# Shaping a minibinder against a bacterial multi-ubiquitin domain-containing protein

The surface covered by this binder, on a bacterial multi-ubiquitin domain-containing protein, consisted of strands bearing exposed hydrophobic side chains, bordered by charged residues and loops. All binding effects described here are predictions drawn from modeled structures, and nothing was measured.

Target sequence: MNESNPEAGAPQGGPHHHEFQIQIDRVHYTVAQERMTGSEIRRVPPTPIGPERDLFEVVPGHPDNKVDDNEVIEIRNGKRFFTAPGTINPGSVSIHLRTSAER

Starting minibinder, 93 residues: SAAELLRKLYTKFPDPDEEAFHYYRKFKYMLQKGKKEEGFTQIRQNLIVYGGFTPEQAKEFVDYMYEFYVLYGENMDDDDAEYAEFIAFLKSQ

Modelled complex:
């Protein structure tokens, strides 16, 4: 009698069998949310996408959309995202890059 | 050459052709927002800091991206087709 009958009362949003296949940087992921913020999308990969990279939504037939952390994106099967290096502040690339790793 | 510069990304990323295309797509995004000068500056800095390019190499690579954009990319709206054409363009230079 090893029926996996979950006792957790946590809501599963819409139907728990409602999953979406998306891509981030050509890597496929399954997500269970039909709406996700940029911050949530950044946490989908096993190594979350850090602030040093910009996140973009591929919008077929239109320019790419740069996704802000609080922006809500509708998730559909086949939704694609990519990342690119983010904006670099000139002061942050100085010798001040912390030498701690060198020790 | 553009192909040689593209190769510099091969030790940095799991899919270096894809990453090069991501640099280009961010550049295209900035061009379409009317931020041409900022786009040249930002993408060169990204290539220097993250891609290991010298300033001259970064300038050359972004110049190739701009050439592709003017010749082909500005009017393309099919992601897969633009990727294939972009990579073919770089490898032919």
């Amino acid at each position: 009698m090893n029926e996996s009958n979950p006792e957790a009362g946590a809501p599963q949003g819409g139907p728990h069998h409602h999953e979406f296949q998306i891509q981030i940087d050509r890597v496929h992921y399954t997500v269970a949310q039909e709406r996700m913020t940029g911050s949530e999308i950044r946490r989908v990969p096993p190594t979350p996408i850090g602030p040093e990279r910009d996140l973009f939504e591929v919008v077929p037939g239109h320019p790419d959309n740069k996704v802000d952390d609080n922006e809500v994106i509708e998730i559909r099967n086949g939704k694609r995202f990519f990342t690119a290096p983010g904006t670099i502040n000139p002061g942050s690339v100085s010798i001040h890059l912390r030498t701690s790793a060198e020790r | 050459s553009a192909a040689e510069l593209l190769r510099k990304l091969y030790t940095k990323f799991p899919d270096p052709d894809e990453e090069a295309f991501h640099y280009y797509r961010k550049f295209k995004y900035m061009l379409q927002k009317g931020k041409k000068e900022e786009g040249f500056t930002q993408i060169r800095q990204n290539l220097i800091v993250y891609g290991g390019f010298t300033p001259e190499q970064a300038k050359e690579f972004v110049d190739y991206m701009y050439e592709f954009y003017v010749l082909y990319g500005e009017n393309m709206d099919d992601d897969d087709a633009e990727y294939a054409e972009f990579i073919a363009f770089l490898k032919s230079q």

Helix 2 of the binder lay across the target's F56, F82, A84 and P85, forming salt bridges around them. Helix 3 met the target stretch from P85 to I88, and helix 5 reached target R80. Each trial made a mutation in the baseline, meaning the best design up to that point.

## Helix 2 over the target's strands

Trial 1, Y29E, ranked lower than the baseline. The binder's tyrosine had rested against target F56 and K66, whereas the glutamate variant could not be placed reliably. A glutamate might in principle pair with a lysine, but it probably made a poor cover for the phenylalanine.

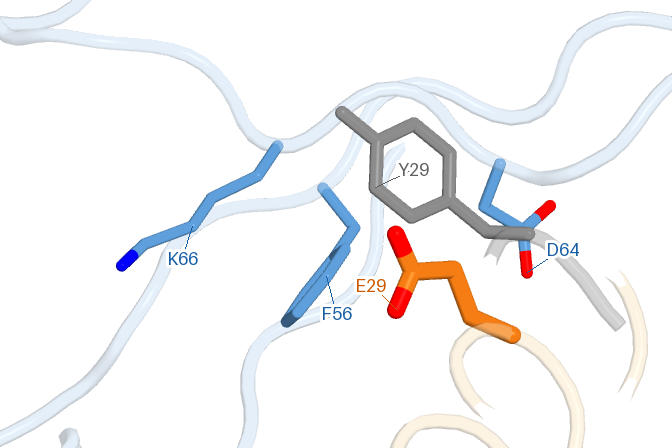
Y29E beside target F56, D64 and K66, with the old side chain in gray, the new one in orange and target residues in blue. In every panel, a dashed line is a polar contact in that particular model; the text counts only contacts that most of the models share.

In trial 2, K26Q was expected to hurt. Binder K26 had formed a salt bridge with target D54, lain against F56 and A84, and hydrogen bonded to the P85 backbone. Glutamine can donate hydrogen bonds but lacks the charge, and the model gave no dependable arrangement for this complex.

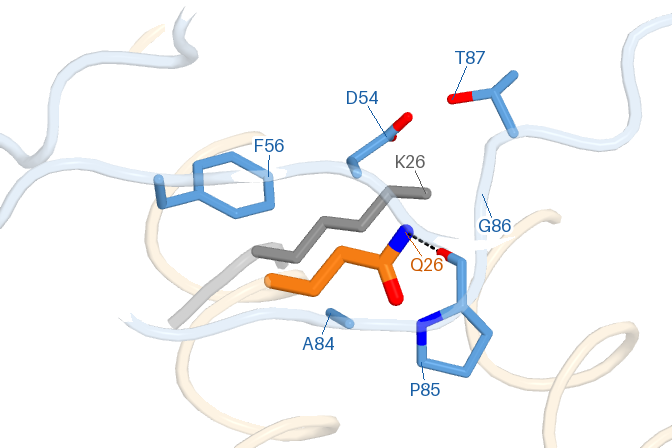
K26Q with target D54, F56, A84 and P85.

R25Y, in trial 3, also ranked lower. The binder's arginine had paired with target D64 while leaning on F82. Tyrosine cannot supply that salt bridge, although the variant's binding geometry was too uncertain to say what it did instead.

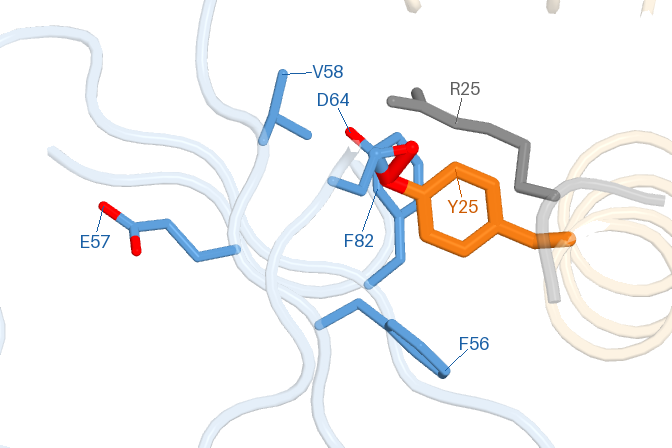
R25Y near target F56, D64 and F82.

Trial 4 tested K26M, which ranked below the baseline. Methionine resembles the greasy stem of lysine without its charged tip, and again no trustworthy pose emerged. Together with K26Q, this suggested that the positive charge facing target D54 mattered, since neither a polar nor a hydrophobic neutral residue could stand in.

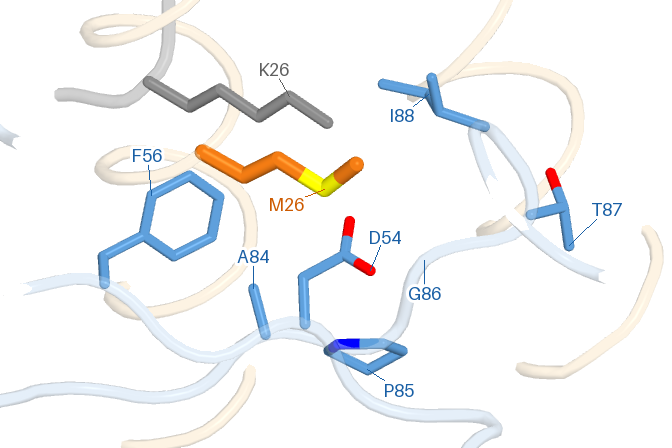
K26M among target D54, F56, A84 and P85.

## Helix 5 beside the target's R80

D79V, in trial 5, ranked far higher and became the baseline. Binder D79 had made a salt bridge with target R80, which valine only grazed, so these contacts did not explain the gain. One possibility is that removing a charge eased repulsion within a very acidic stretch of the binder, while its D80 remained available to the arginine.

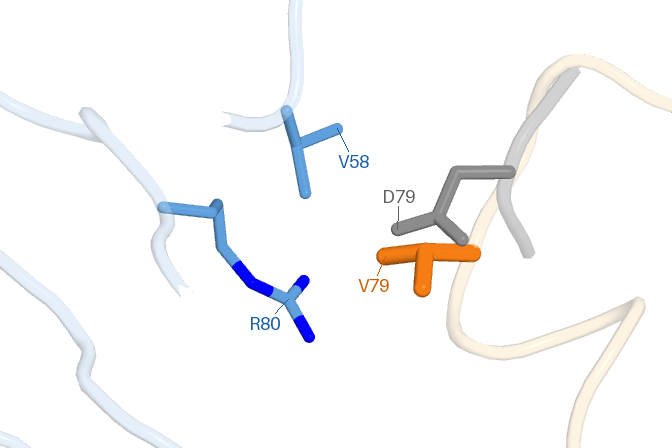
D79V with target V58 and R80.

## Helix 2 around the target's F82

In trial 6, R25V was expected to hurt badly. Valine gave up the salt bridge to target D64 and scarcely reached F82. Elsewhere, binder H22 gained a hydrogen bond to target R53, but binder Q42 lost contact with target T87, and binder D77 lost its hydrogen bond to the target's G61 backbone. Valine was probably too short for this site, and its branching also suits helices poorly.

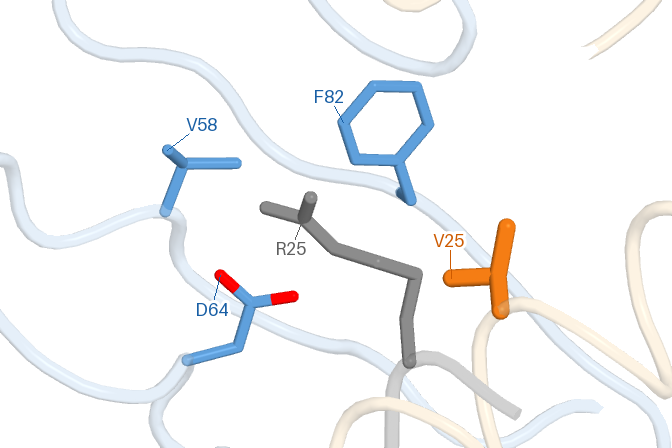
R25V alongside target V58, D64 and F82.

Trial 7 introduced H22N, which ranked higher and was carried forward with D79V. Like histidine, the asparagine hydrogen bonded to target D25 and the T83 backbone and touched F82. Its packing shifted from target D25 to T83, while binder E18 came to rest against D25. The smaller amide may have fitted this polar spot more comfortably.

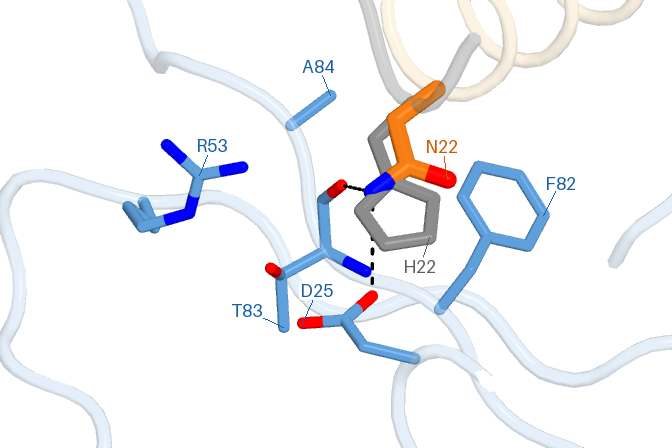
H22N with target D25, R53, F82, T83 and A84.

## The binder's loop and helix 5

D77S left the ranking about level in trial 8 and was not kept. The aspartate, in a binder loop, had hydrogen bonded to the backbone of target G61, whereas serine made no lasting contact. That bond therefore seemed dispensable.

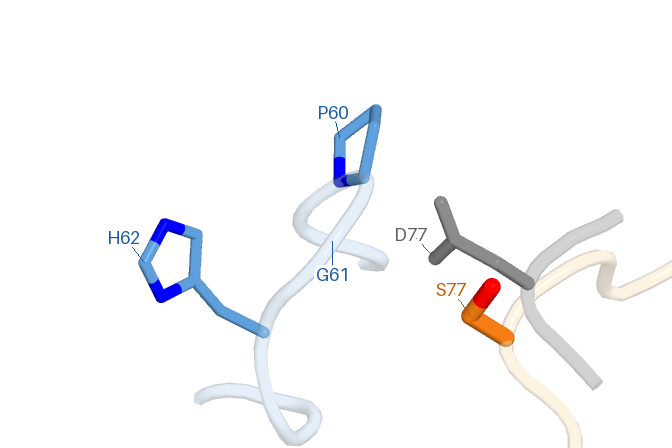
D77S next to target P60, G61 and H62.

With Y83R in trial 9, the design ranked lower. The helix 5 tyrosine had lain against target R26. Arginine kept that contact but brought positive charges close together, a likely source of the penalty. The bond from binder D77 to target G61 also disappeared.

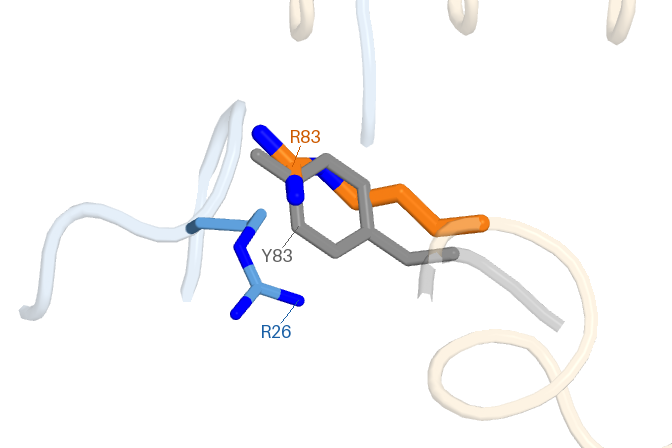
Y83R and target R26.

## Helix 2 near the target's D64

Trial 10, Y29F, was expected to make little difference, and the baseline kept its tyrosine. Either ring sat against target F56, D64 and K66, and in the variant binder V79 also settled against target R80. Read alongside Y29E, this implied that the ring mattered more than the hydroxyl.

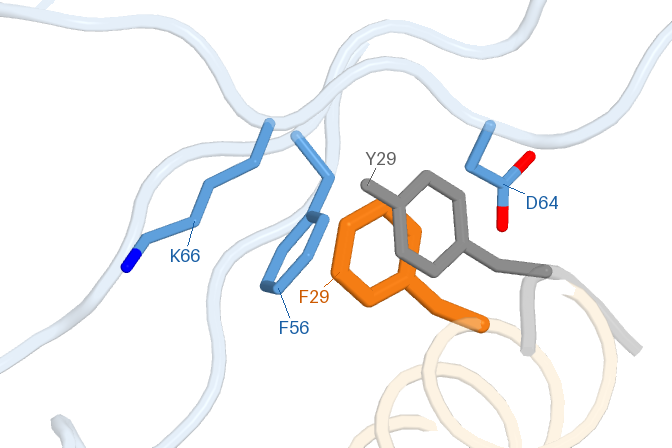
Y29F with target F56, D64 and K66.

Trial 11 repeated R25Y, now on the H22N/D79V baseline, and it again ranked lower. Tyrosine contacted target D64 and F82, replacing the salt bridge to D64 with a hydrogen bond. Binder F21 and V79 gained packing against target F82, and V79 against R80, while binder N22 lost its contact with F82. The added packing apparently could not make up for the missing charge pair.

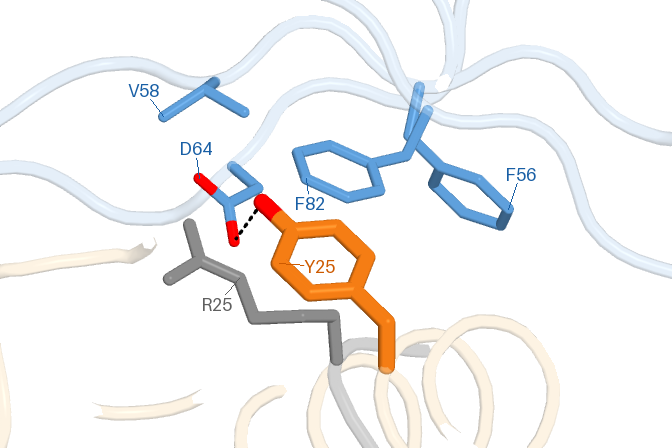
R25Y amid target F56, V58, D64 and F82.

## The binder's acidic stretch

In trial 12, D77F ranked lower. Phenylalanine traded the hydrogen bond to the target's G61 backbone for packing along G61, H62 and P63. Because serine had shed the same bond without evident cost, the bulky hydrophobic group was the likelier problem.

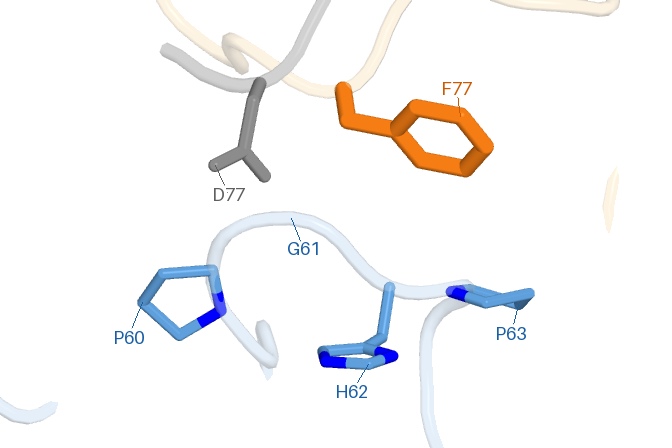
D77F beside target P60, G61, H62 and P63.

D80S, the mutation in trial 13, ranked far lower. In the baseline, this helix 5 aspartate formed salt bridges with target R26 and R80. Serine held no stable contact, and binder D77 also let go of target G61. Unlike the binder's former D79, this acid appeared important, plausibly because it balanced the charge of those arginines.

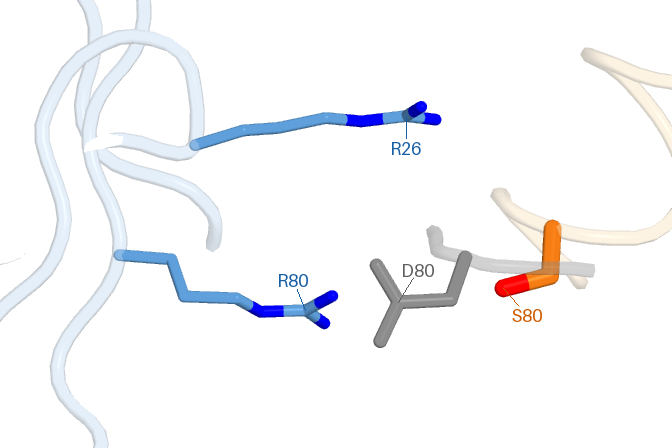
D80S with target R26 and R80.

## The target's loops at D25 and G61

Trial 14 made N22I, which was expected to hurt. Isoleucine touched target A84 but lacked asparagine's hydrogen bonds to D25 and the T83 backbone, as well as its packing on F82 and T83. Binder E18 also parted from target D25, and binder E19 lost its salt bridge with target R53. The site seemed to need the hydrogen bonding that histidine and asparagine shared.

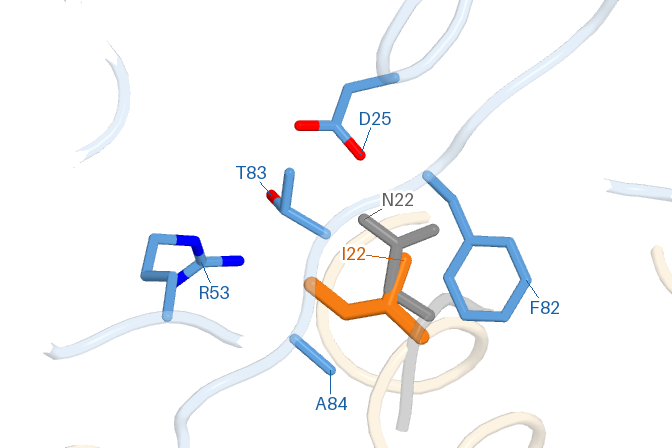
N22I near target D25, R53, F82, T83 and A84.

D77L ranked below the baseline in trial 15. Leucine lay against target G61 and H62 in place of the backbone hydrogen bond. As with phenylalanine, a large nonpolar group seemed ill suited to this loop, even though it made contact.

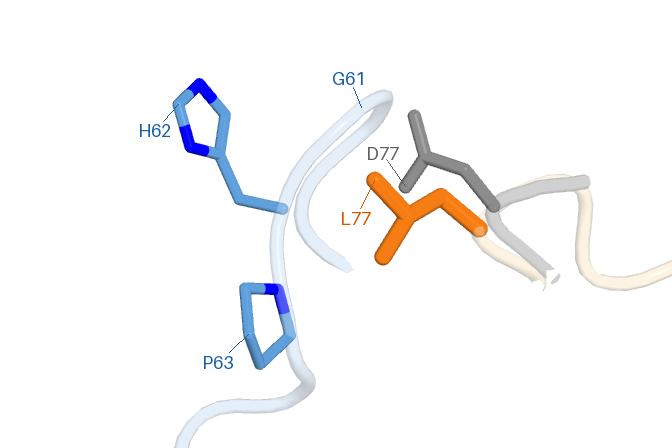
D77L with target G61, H62 and P63, the old binder superimposed on the new pose.

In trial 16, E18L ranked far higher and was adopted. The helix 2 glutamate had rested against target D25 and R26, with its negative charge close to that of D25. Its salt bridge to R26, present in the starting design, was already absent from this baseline. Leucine preserved the packing, so relief of repulsion was the probable benefit.

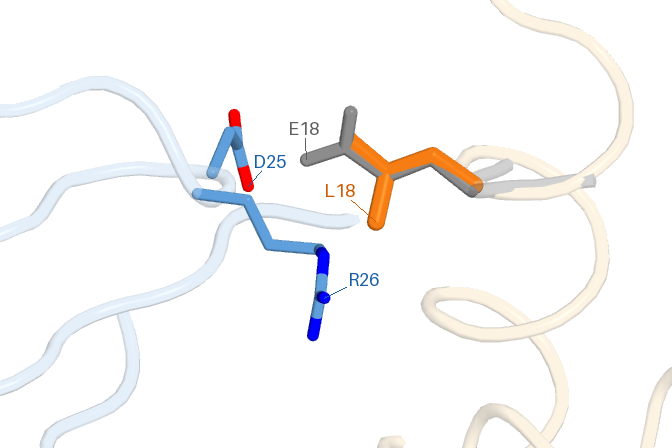
E18L beside target D25 and R26.

## The whole interface

The best design overall was E18L/H22N/D79V, which ranked far above the start and had a confidently predicted interface.

Final sequence: SAAELLRKLYTKFPDPDLEAFNYYRKFKYMLQKGKKEEGFTQIRQNLIVYGGFTPEQAKEFVDYMYEFYVLYGENMDDVDAEYAEFIAFLKSQ

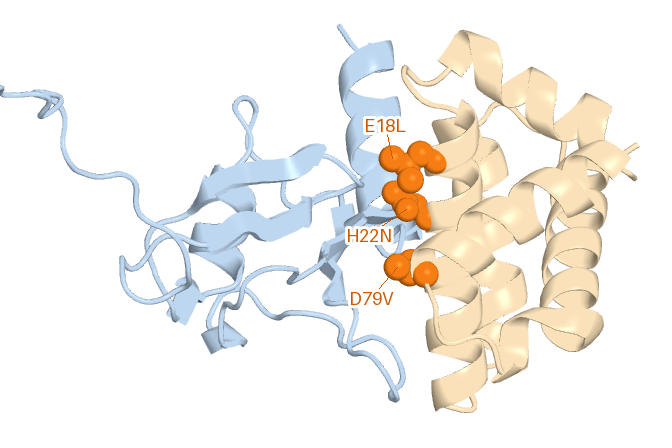
The final complex, with the target in pale blue, the binder in pale orange and side chains that differ from the start as orange spheres.

For this target, the predictions favored a helix carrying long, positively charged side chains at binder positions 25 and 26, able to cover target F82 and F56 while reaching D64 and D54. They also favored an aromatic ring at binder position 29, a compact hydrogen-bonding residue at 22, and an acid at 80 facing target R26 and R80. Leucine at binder position 18 and valine at 79 were preferred over acids. On helix 3, binder Q42, Q45, N46, V49 and Y50 covered target P85 to I88, although no trial tested them.

The changes to avoid, by the same predictions, were removing the charge at binder position 25, 26 or 80, swapping the ring at 29 for an acid, putting a hydrophobic side chain at 22 or a bulky one at 77, and placing a like charge beside target D25 or R26.